The target is a bacterial VapC family toxin from a type II toxin-antitoxin system. The site is a largely nonpolar patch of helices and neighbouring loops, and the binder is a nanobody. All structures and binding effects described here are computational predictions, not measurements.

Target sequence: MSSRLLLDTHVALWWFSANPRLNAESLEEIAQSECWLSAASVWEVAIKFKLGKLPITPTAFLVAANVGGFRLLNITPSHTIATADLPVFHSDPFDRLLLAQAKLEKLTLITADNTLLAYGKNVRCL

Starting nanobody: QVQLVESGGGSVQAGGSLRLSCAASGSISDFELVAWFRQAPGKGREGVAVIINKPIYADAVKGRFTISQDNAKNTLYLQMNSLKPEDTAMYYCAALDKSSGGARSIGLDDILYWGQGTQVTVSS

Co-folded model of the target and the binder:
């Protein structure tokens, strides 16, 4: 059975741009896994694009995810409610929502932020 | 008002090659991205390849298909090699206008400009 991964926003961006921060082992694992991308990541891209911090539009990000074979994960009220149960180790609302979604949907969150490892074994840092 | 017209589809035996073309009525450089999608009978439409900055390919076609564009001719191409029966589908050219990033719809059918499609049939 292949792994079921939820990529955080930065990891997804690195995947689409072939960023060298993704080493060959990580690229192969992602290519062989059932990968998910959250609507929360699309929202984060929209904010950063408007602020001039990312050159890619949220629409292009979504199209790239679709072509790349990513499954899209909507945000539900259960996901947002579950963020209230997370310990206060980390304050970024996008990360907290991704953590809650990964837990409820039984996905492994793939992140470059090692501080998120404190949330549990369903989080892996690159 | 963008028009996209695909051509180059046809029937070919497994292992063969085809080159699809997509002619655009406007300047292809005005698009934020250009892409090829396909739809097999009884299945949903799926992405095949996209160009934003670099080509991105679906896993099923990596190493066999090459997406490219010729800005001078306003044409998008899909070179399809080592064709398999599983590649049988209607192939669609698609594009995203740089001004369409704030669309109110979340469906790809409504966000992208689409061609009419060209049929590719691969016999075993």
């Amino acid at each position: 059975m292949s792994s079921r991964l939820l990529l955080d926003t930065h990891v997804a961006l690195w995947w689409f741009s072939a960023n060298p921060r993704l080493n060959a082992e990580s690229l192969e694992e992602i290519a062989q896994s059932e990968c998910w991308l959250s609507a929360a990541s699309v929202w984060e891209v929209a904010i950063k694009f408007k602020l001039g911090k990312l050159p890619i539009t949220p629409t292009a990000f979504l199209v790239a995810a679709n072509v790349g074979g990513f499954r899209l994960l909507n945000i539900t009220p259960s996901h947002t409610i579950a963020t209230a149960d997370l310990p206060v180790f980390h304050s970024d609302p996008f990360d907290r929502l991704l953590l809650a979604q990964a837990k409820l949907e039984k996905l492994t969150l793939i992140t470059a932020d090692n501080t998120l490892l404190a949330y549990g074994k369903n989080v892996r840092c690159l | 008002q963008v028009q996209l017209v695909e051509s180059g589809g046809g029937s070919v035996q497994a292992g063969g090659s085809l080159r699809l073309s997509c002619a655009a009525s406007g300047s292809i450089s005005d698009f934020e991205l250009v892409a090829w999608f396909r739809q097999a009978p009884g299945k949903g439409r799926e992405g095949v390849a996209v160009i934003i900055n670099k080509p991105i390919y679906a896993d099923a076609v990596k190493g066999r298909f090459t997406i490219s564009q010729d800005n001078a001719k306003n044409t998008l191409y899909l070179q399809m090699n080592s064709l398999k029966p599983e590649d049988t589908a209607m192939y669609y050219c698609a594009a995203l206008d740089k001004s369409s990033g704030g669309a109110r719809s979340i469906g790809l059918d409504d966000i992208l400009y689409w061609g009419q499609g060209t049929q590719v049939t691969v016999s075993s």

Residues are numbered sequentially along each chain, not by an antibody scheme. Every change is made to the nanobody.

Are Ile56Met and Leu108Arg together predicted to help, hurt or do nothing? The binder's Ile56, in CDR2, rests against target Phe16, and its Leu108, in CDR3, against target Asn66. They hurt, and the candidate cannot be placed reliably. A more flexible side chain or a new charge may fit poorly, but the two effects cannot be separated.

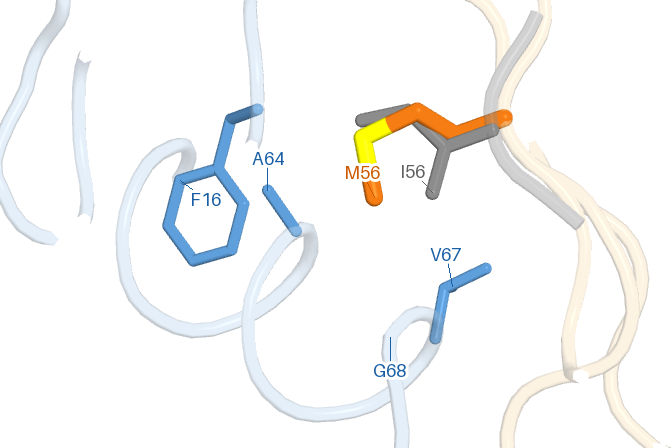
Ile56Met near target Phe16 and Val67, with the old side chain gray, the new one orange and target residues blue. Dashes in these pictures mark polar contacts in a single prediction; a bond that most other predictions lack is treated as absent in the text.

Does the candidate with Leu33Ile and Leu108Val retain less predicted affinity than the starting design? The binder's Leu33, in CDR1, lies against target Ala60 and Val63, while Leu108 meets target Asn66. Yes, it retains less, and its position is uncertain. Both replacements branch close to the backbone, which may spoil the fit despite their similar chemistry.

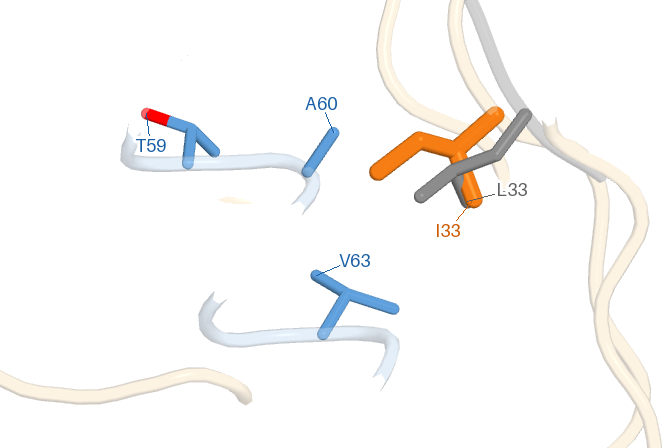
Leu33Ile beside target Thr59, Ala60 and Val63.

Does Leu108Gly render the binder less effective in the model? It removes the side chain that touches target Asn66. No, the binder is predicted to be more effective, and this becomes the best design so far. The glycine makes no lasting contact, so the contacts do not explain the gain; CDR3 may simply settle more easily.

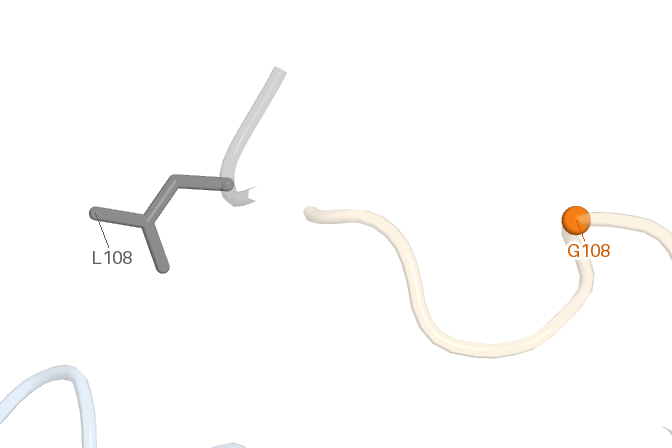
Leu108Gly, with the old binder laid onto the new pose and no target residue close enough to draw.

Could you check whether Ile56Leu with Gly102Pro gives the target a stronger predicted partner than the best design so far? The binder's Ile56 contacts target Phe16, while Gly102 in CDR3 has no regular contact. No, a far weaker one, with no dependable placement. Proline may restrict the loop, or leucine may be the wrong shape beside the aromatic ring.

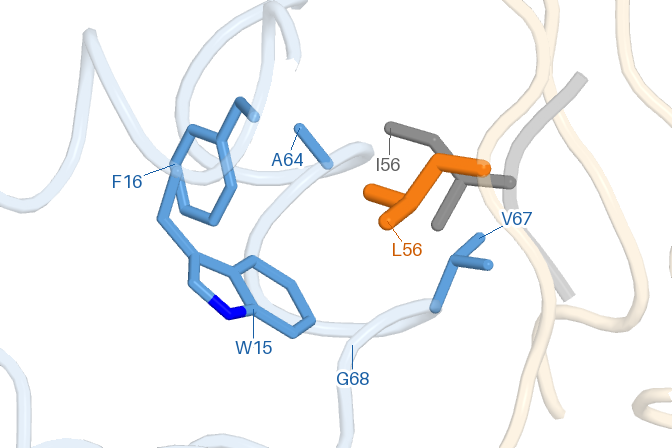
Ile56Leu near target Trp15, Phe16 and Val67.

In the model, do Val50Ile and Asp59Ser tighten or loosen the complex? Both are in CDR2, where Val50 sits against target Val67 and Asp59 grazes target Ala31. They loosen it. Ile50 reaches target Val63 as well as Val67, while Ser59 loses touch. Added nonpolar contact evidently does not guarantee a gain, and the cause remains unclear.

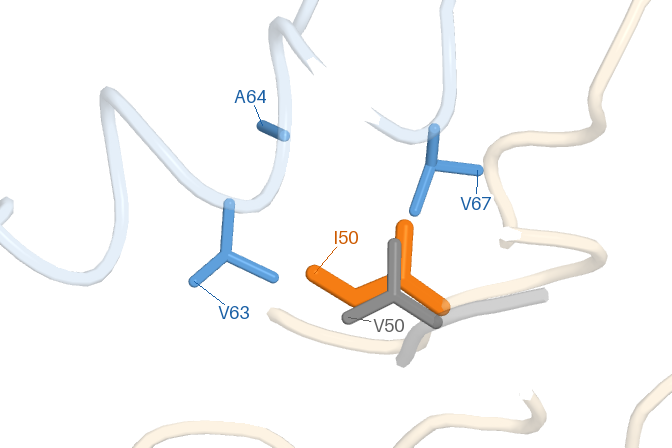
Val50Ile beside target Val63, Ala64 and Val67.

Does predicted binding rise after Leu33Phe and Asp110Tyr? The binder's Leu33 meets target Ala60 and Val63, and Asp110 in CDR3 just brushes target Thr59. No, it falls sharply, and no reliable arrangement emerges. The bulky rings may crowd this stretch of target helix.

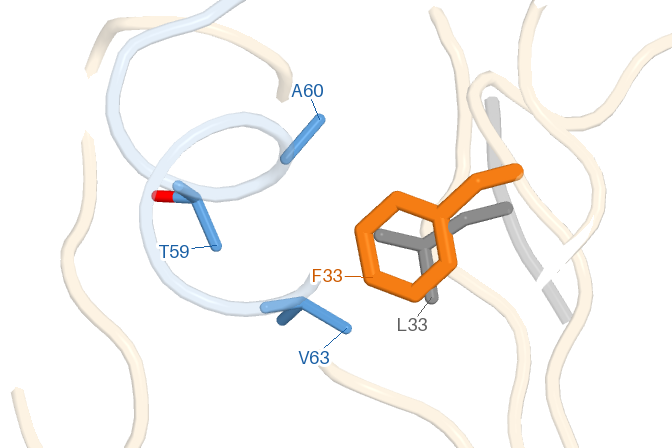
Leu33Phe beside target Thr59, Ala60 and Val63.

How do Tyr57Val and Gly101Ser rate in the prediction: helpful, harmful or neutral? The binder's Tyr57, in CDR2, grazes target Val67, and Gly101, in CDR3, now skims target Thr57, Pro58 and Thr59. They are harmful. Val57 keeps its faint contact, while Ser101 brushes only target Thr57. Such small differences explain little, though either original residue could support its loop's shape.

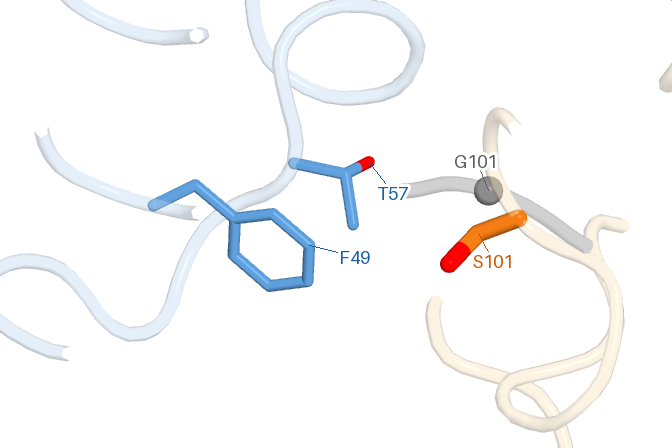
Gly101Ser near target Phe49 and Thr57.

Does a candidate with Leu33Phe and Gly102Leu keep less predicted affinity than the best design so far? Leu33 lies against target Ala60 and Val63; Gly102 makes no steady contact. Yes, it keeps less. Phe33 holds the leucine's partners, Leu102 grazes target Thr59, and binder Ile52 gains target Ala64. However, binder Glu32 loses a hydrogen bond to target Thr57, and binder Leu96 leaves target Ala60. The added bulk may displace these neighbours.

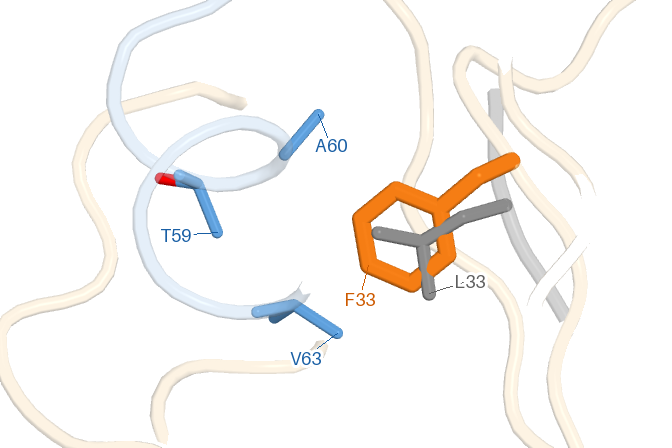
Leu33Phe near target Ala60 and Val63.

Do Tyr57Gly and Gly101Pro make the binder less effective in the model? Tyr57 lightly touches target Val67, and Gly101 the target stretch from Thr57 to Thr59. Yes, far less effective, and its placement is unreliable. One change frees the backbone and the other stiffens it, so either could distort a binding loop.

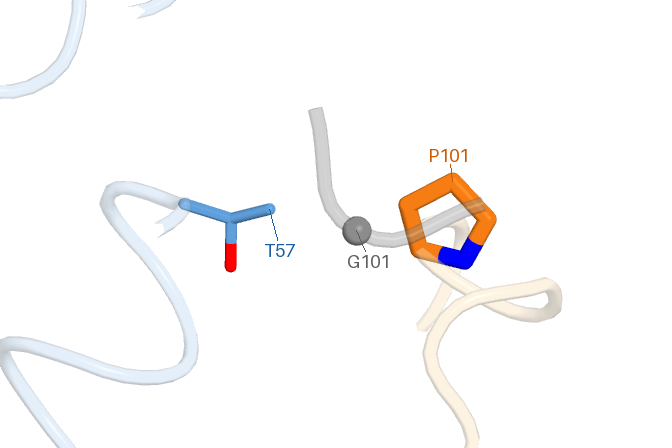
Gly101Pro beside target Thr57.

Would Lys54Arg with Asp110Asn give the target a stronger predicted partner? Lys54, in CDR2, only grazes target Ser17 and Ala18, and Asp110 grazes target Thr59. Yes, a far stronger one, and both changes are carried forward. Arg54 hydrogen-bonds to the backbone of target Trp15 and Phe16 and rests against Ala18, while Asn110 has no steady contact. Arginine's guanidinium group suits the exposed carbonyls at a helix end, a likely source of the gain, although removing the aspartate's charge may contribute.

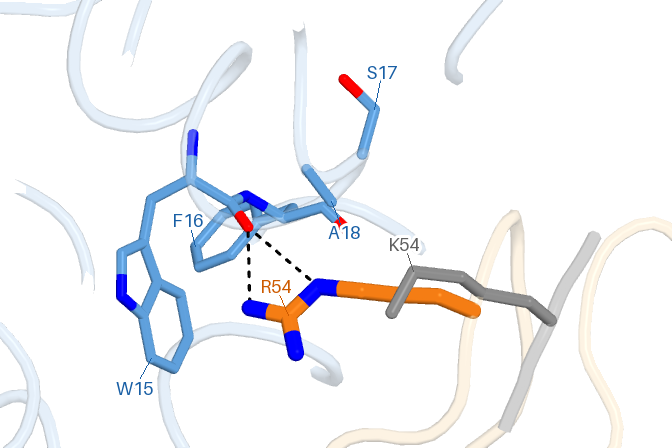
Lys54Arg beside target Trp15, Phe16, Ser17 and Ala18.

Is the modelled complex tighter or looser with Leu33Gly and Arg54Pro? Leu33 covers target Ala60 and Val63, and Arg54 bonds to the backbone of target Trp15 and Phe16. It is much looser, with no trustworthy pose. Glycine offers no side chain for packing and proline cannot donate hydrogen bonds, so either loss could be responsible.

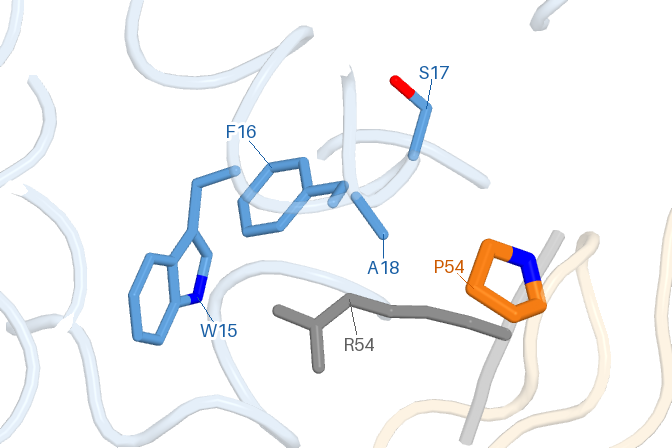
Arg54Pro near target Trp15, Phe16, Ser17 and Ala18.

Does predicted binding rise after Tyr57Ser alone? The binder's Tyr57 makes only glancing contact with target Val67 and Gly68. No, it falls. Ser57 still grazes target Val67, and binder Ile52 gains target Ile56 and Ala64, but binder Gly101 loses a backbone hydrogen bond that it has been making to target Thr57. The ring may help position the binder, which would fit the losses in the candidates with valine and glycine here.

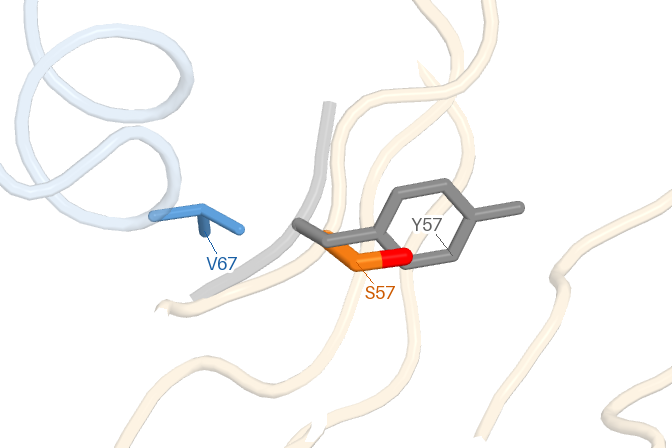
Tyr57Ser beside target Val67.

Is Glu32Leu predicted to help, hurt or be neutral? Glu32, in CDR1, hydrogen-bonds to target Thr57, including its backbone, and lies against Thr57 and Ala60. It hurts badly. Leu32 merely brushes target Pro55 and Thr57, and the bond from binder Gly101 to target Thr57 disappears too. Leucine cannot accept hydrogen bonds through its side chain, so the carboxylate probably acts as an anchor.

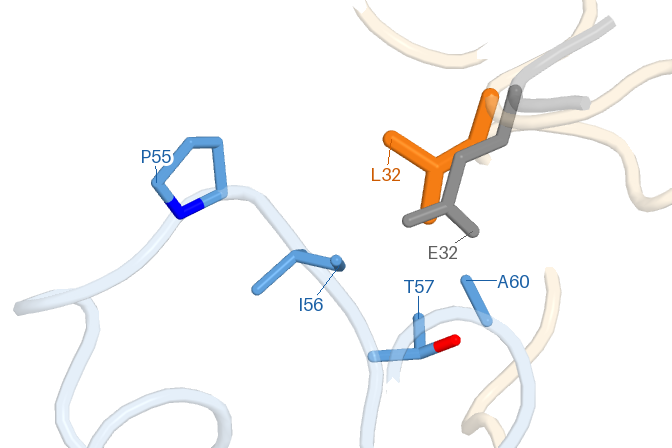
Glu32Leu near target Pro55, Ile56, Thr57 and Ala60.

Does the candidate with Asn53Phe and Ser99Pro retain less predicted affinity than the best design so far? Asn53, in CDR2, touches target Ser17, while Ser99, in CDR3, has no lasting contact. No, it holds more, and both changes are kept. Phe53 reaches target Ser17, Pro55 and Ile56, and Pro99 settles against target Phe49 and Thr57. Binder Ile52 gains target Ile56 and Ala64, and binder Asn110 hydrogen-bonds to target Thr57. Binder Gly101 loses its bond to that threonine, and binder Ile111 leaves target Thr59. Covering more nonpolar surface probably outweighs these losses, though neither change can be credited alone.

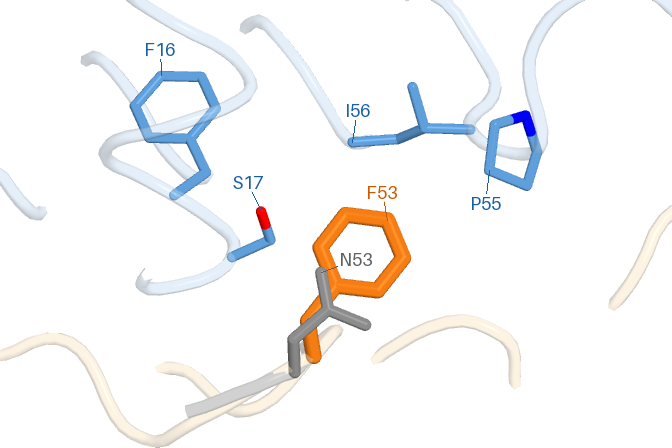
Asn53Phe beside target Phe16, Ser17, Pro55 and Ile56.

Do Gly107Thr and Gly108Ser render the binder less effective in the model? Neither of these CDR3 glycines makes regular contact with the target. No, it is about equally effective, and the changes are not kept. The new residues also stay clear of the target, suggesting that this stretch tolerates small polar side chains.

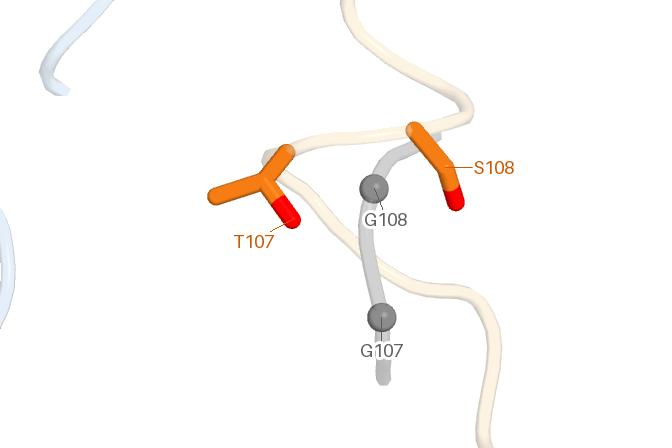
Gly107Thr and Gly108Ser, with the old binder laid onto the new pose and no target residue close enough to draw.

The best design overall carries Asn53Phe, Lys54Arg, Ser99Pro, Leu108Gly and Asp110Asn. It is predicted to bind far better than the starting nanobody, and its interface is modelled with confidence.

Final nanobody: QVQLVESGGGSVQAGGSLRLSCAASGSISDFELVAWFRQAPGKGREGVAVIIFRPIYADAVKGRFTISQDNAKNTLYLQMNSLKPEDTAMYYCAALDKPSGGARSIGGDNILYWGQGTQVTVSS

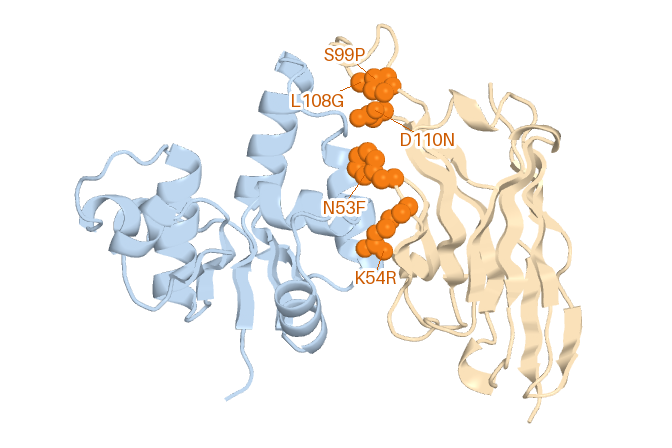
The whole final complex, with the target pale blue, the binder pale orange and side chains that differ from the start as orange spheres.

What does this target want from a binder? The predictions favor precise hydrogen bonds around a snug nonpolar centre. The binder's Glu32 anchors target Thr57, joined there by Asn110, while its Arg54 reaches the backbone of target Trp15 and Phe16. Moderately sized aliphatic residues on the binder, Leu33, Val50, Ile52, Ile56 and Leu96, cover target Phe16, Ala60, Val63, Ala64 and Val67. The binder's Phe53 and Pro99 extend that cover to target Pro55, Ile56 and Phe49. Tyrosine is favored at binder position 57 despite its light contact, as is a small residue at 108.

The predictions argue most clearly against replacing the binder's Glu32 with a nonpolar residue or shrinking its Tyr57. With less certainty, since the changes came in pairs, they also disfavor reshaping its Leu33 or Ile56, replacing its Gly101 or Gly102, and placing proline at 54 or tyrosine at 110.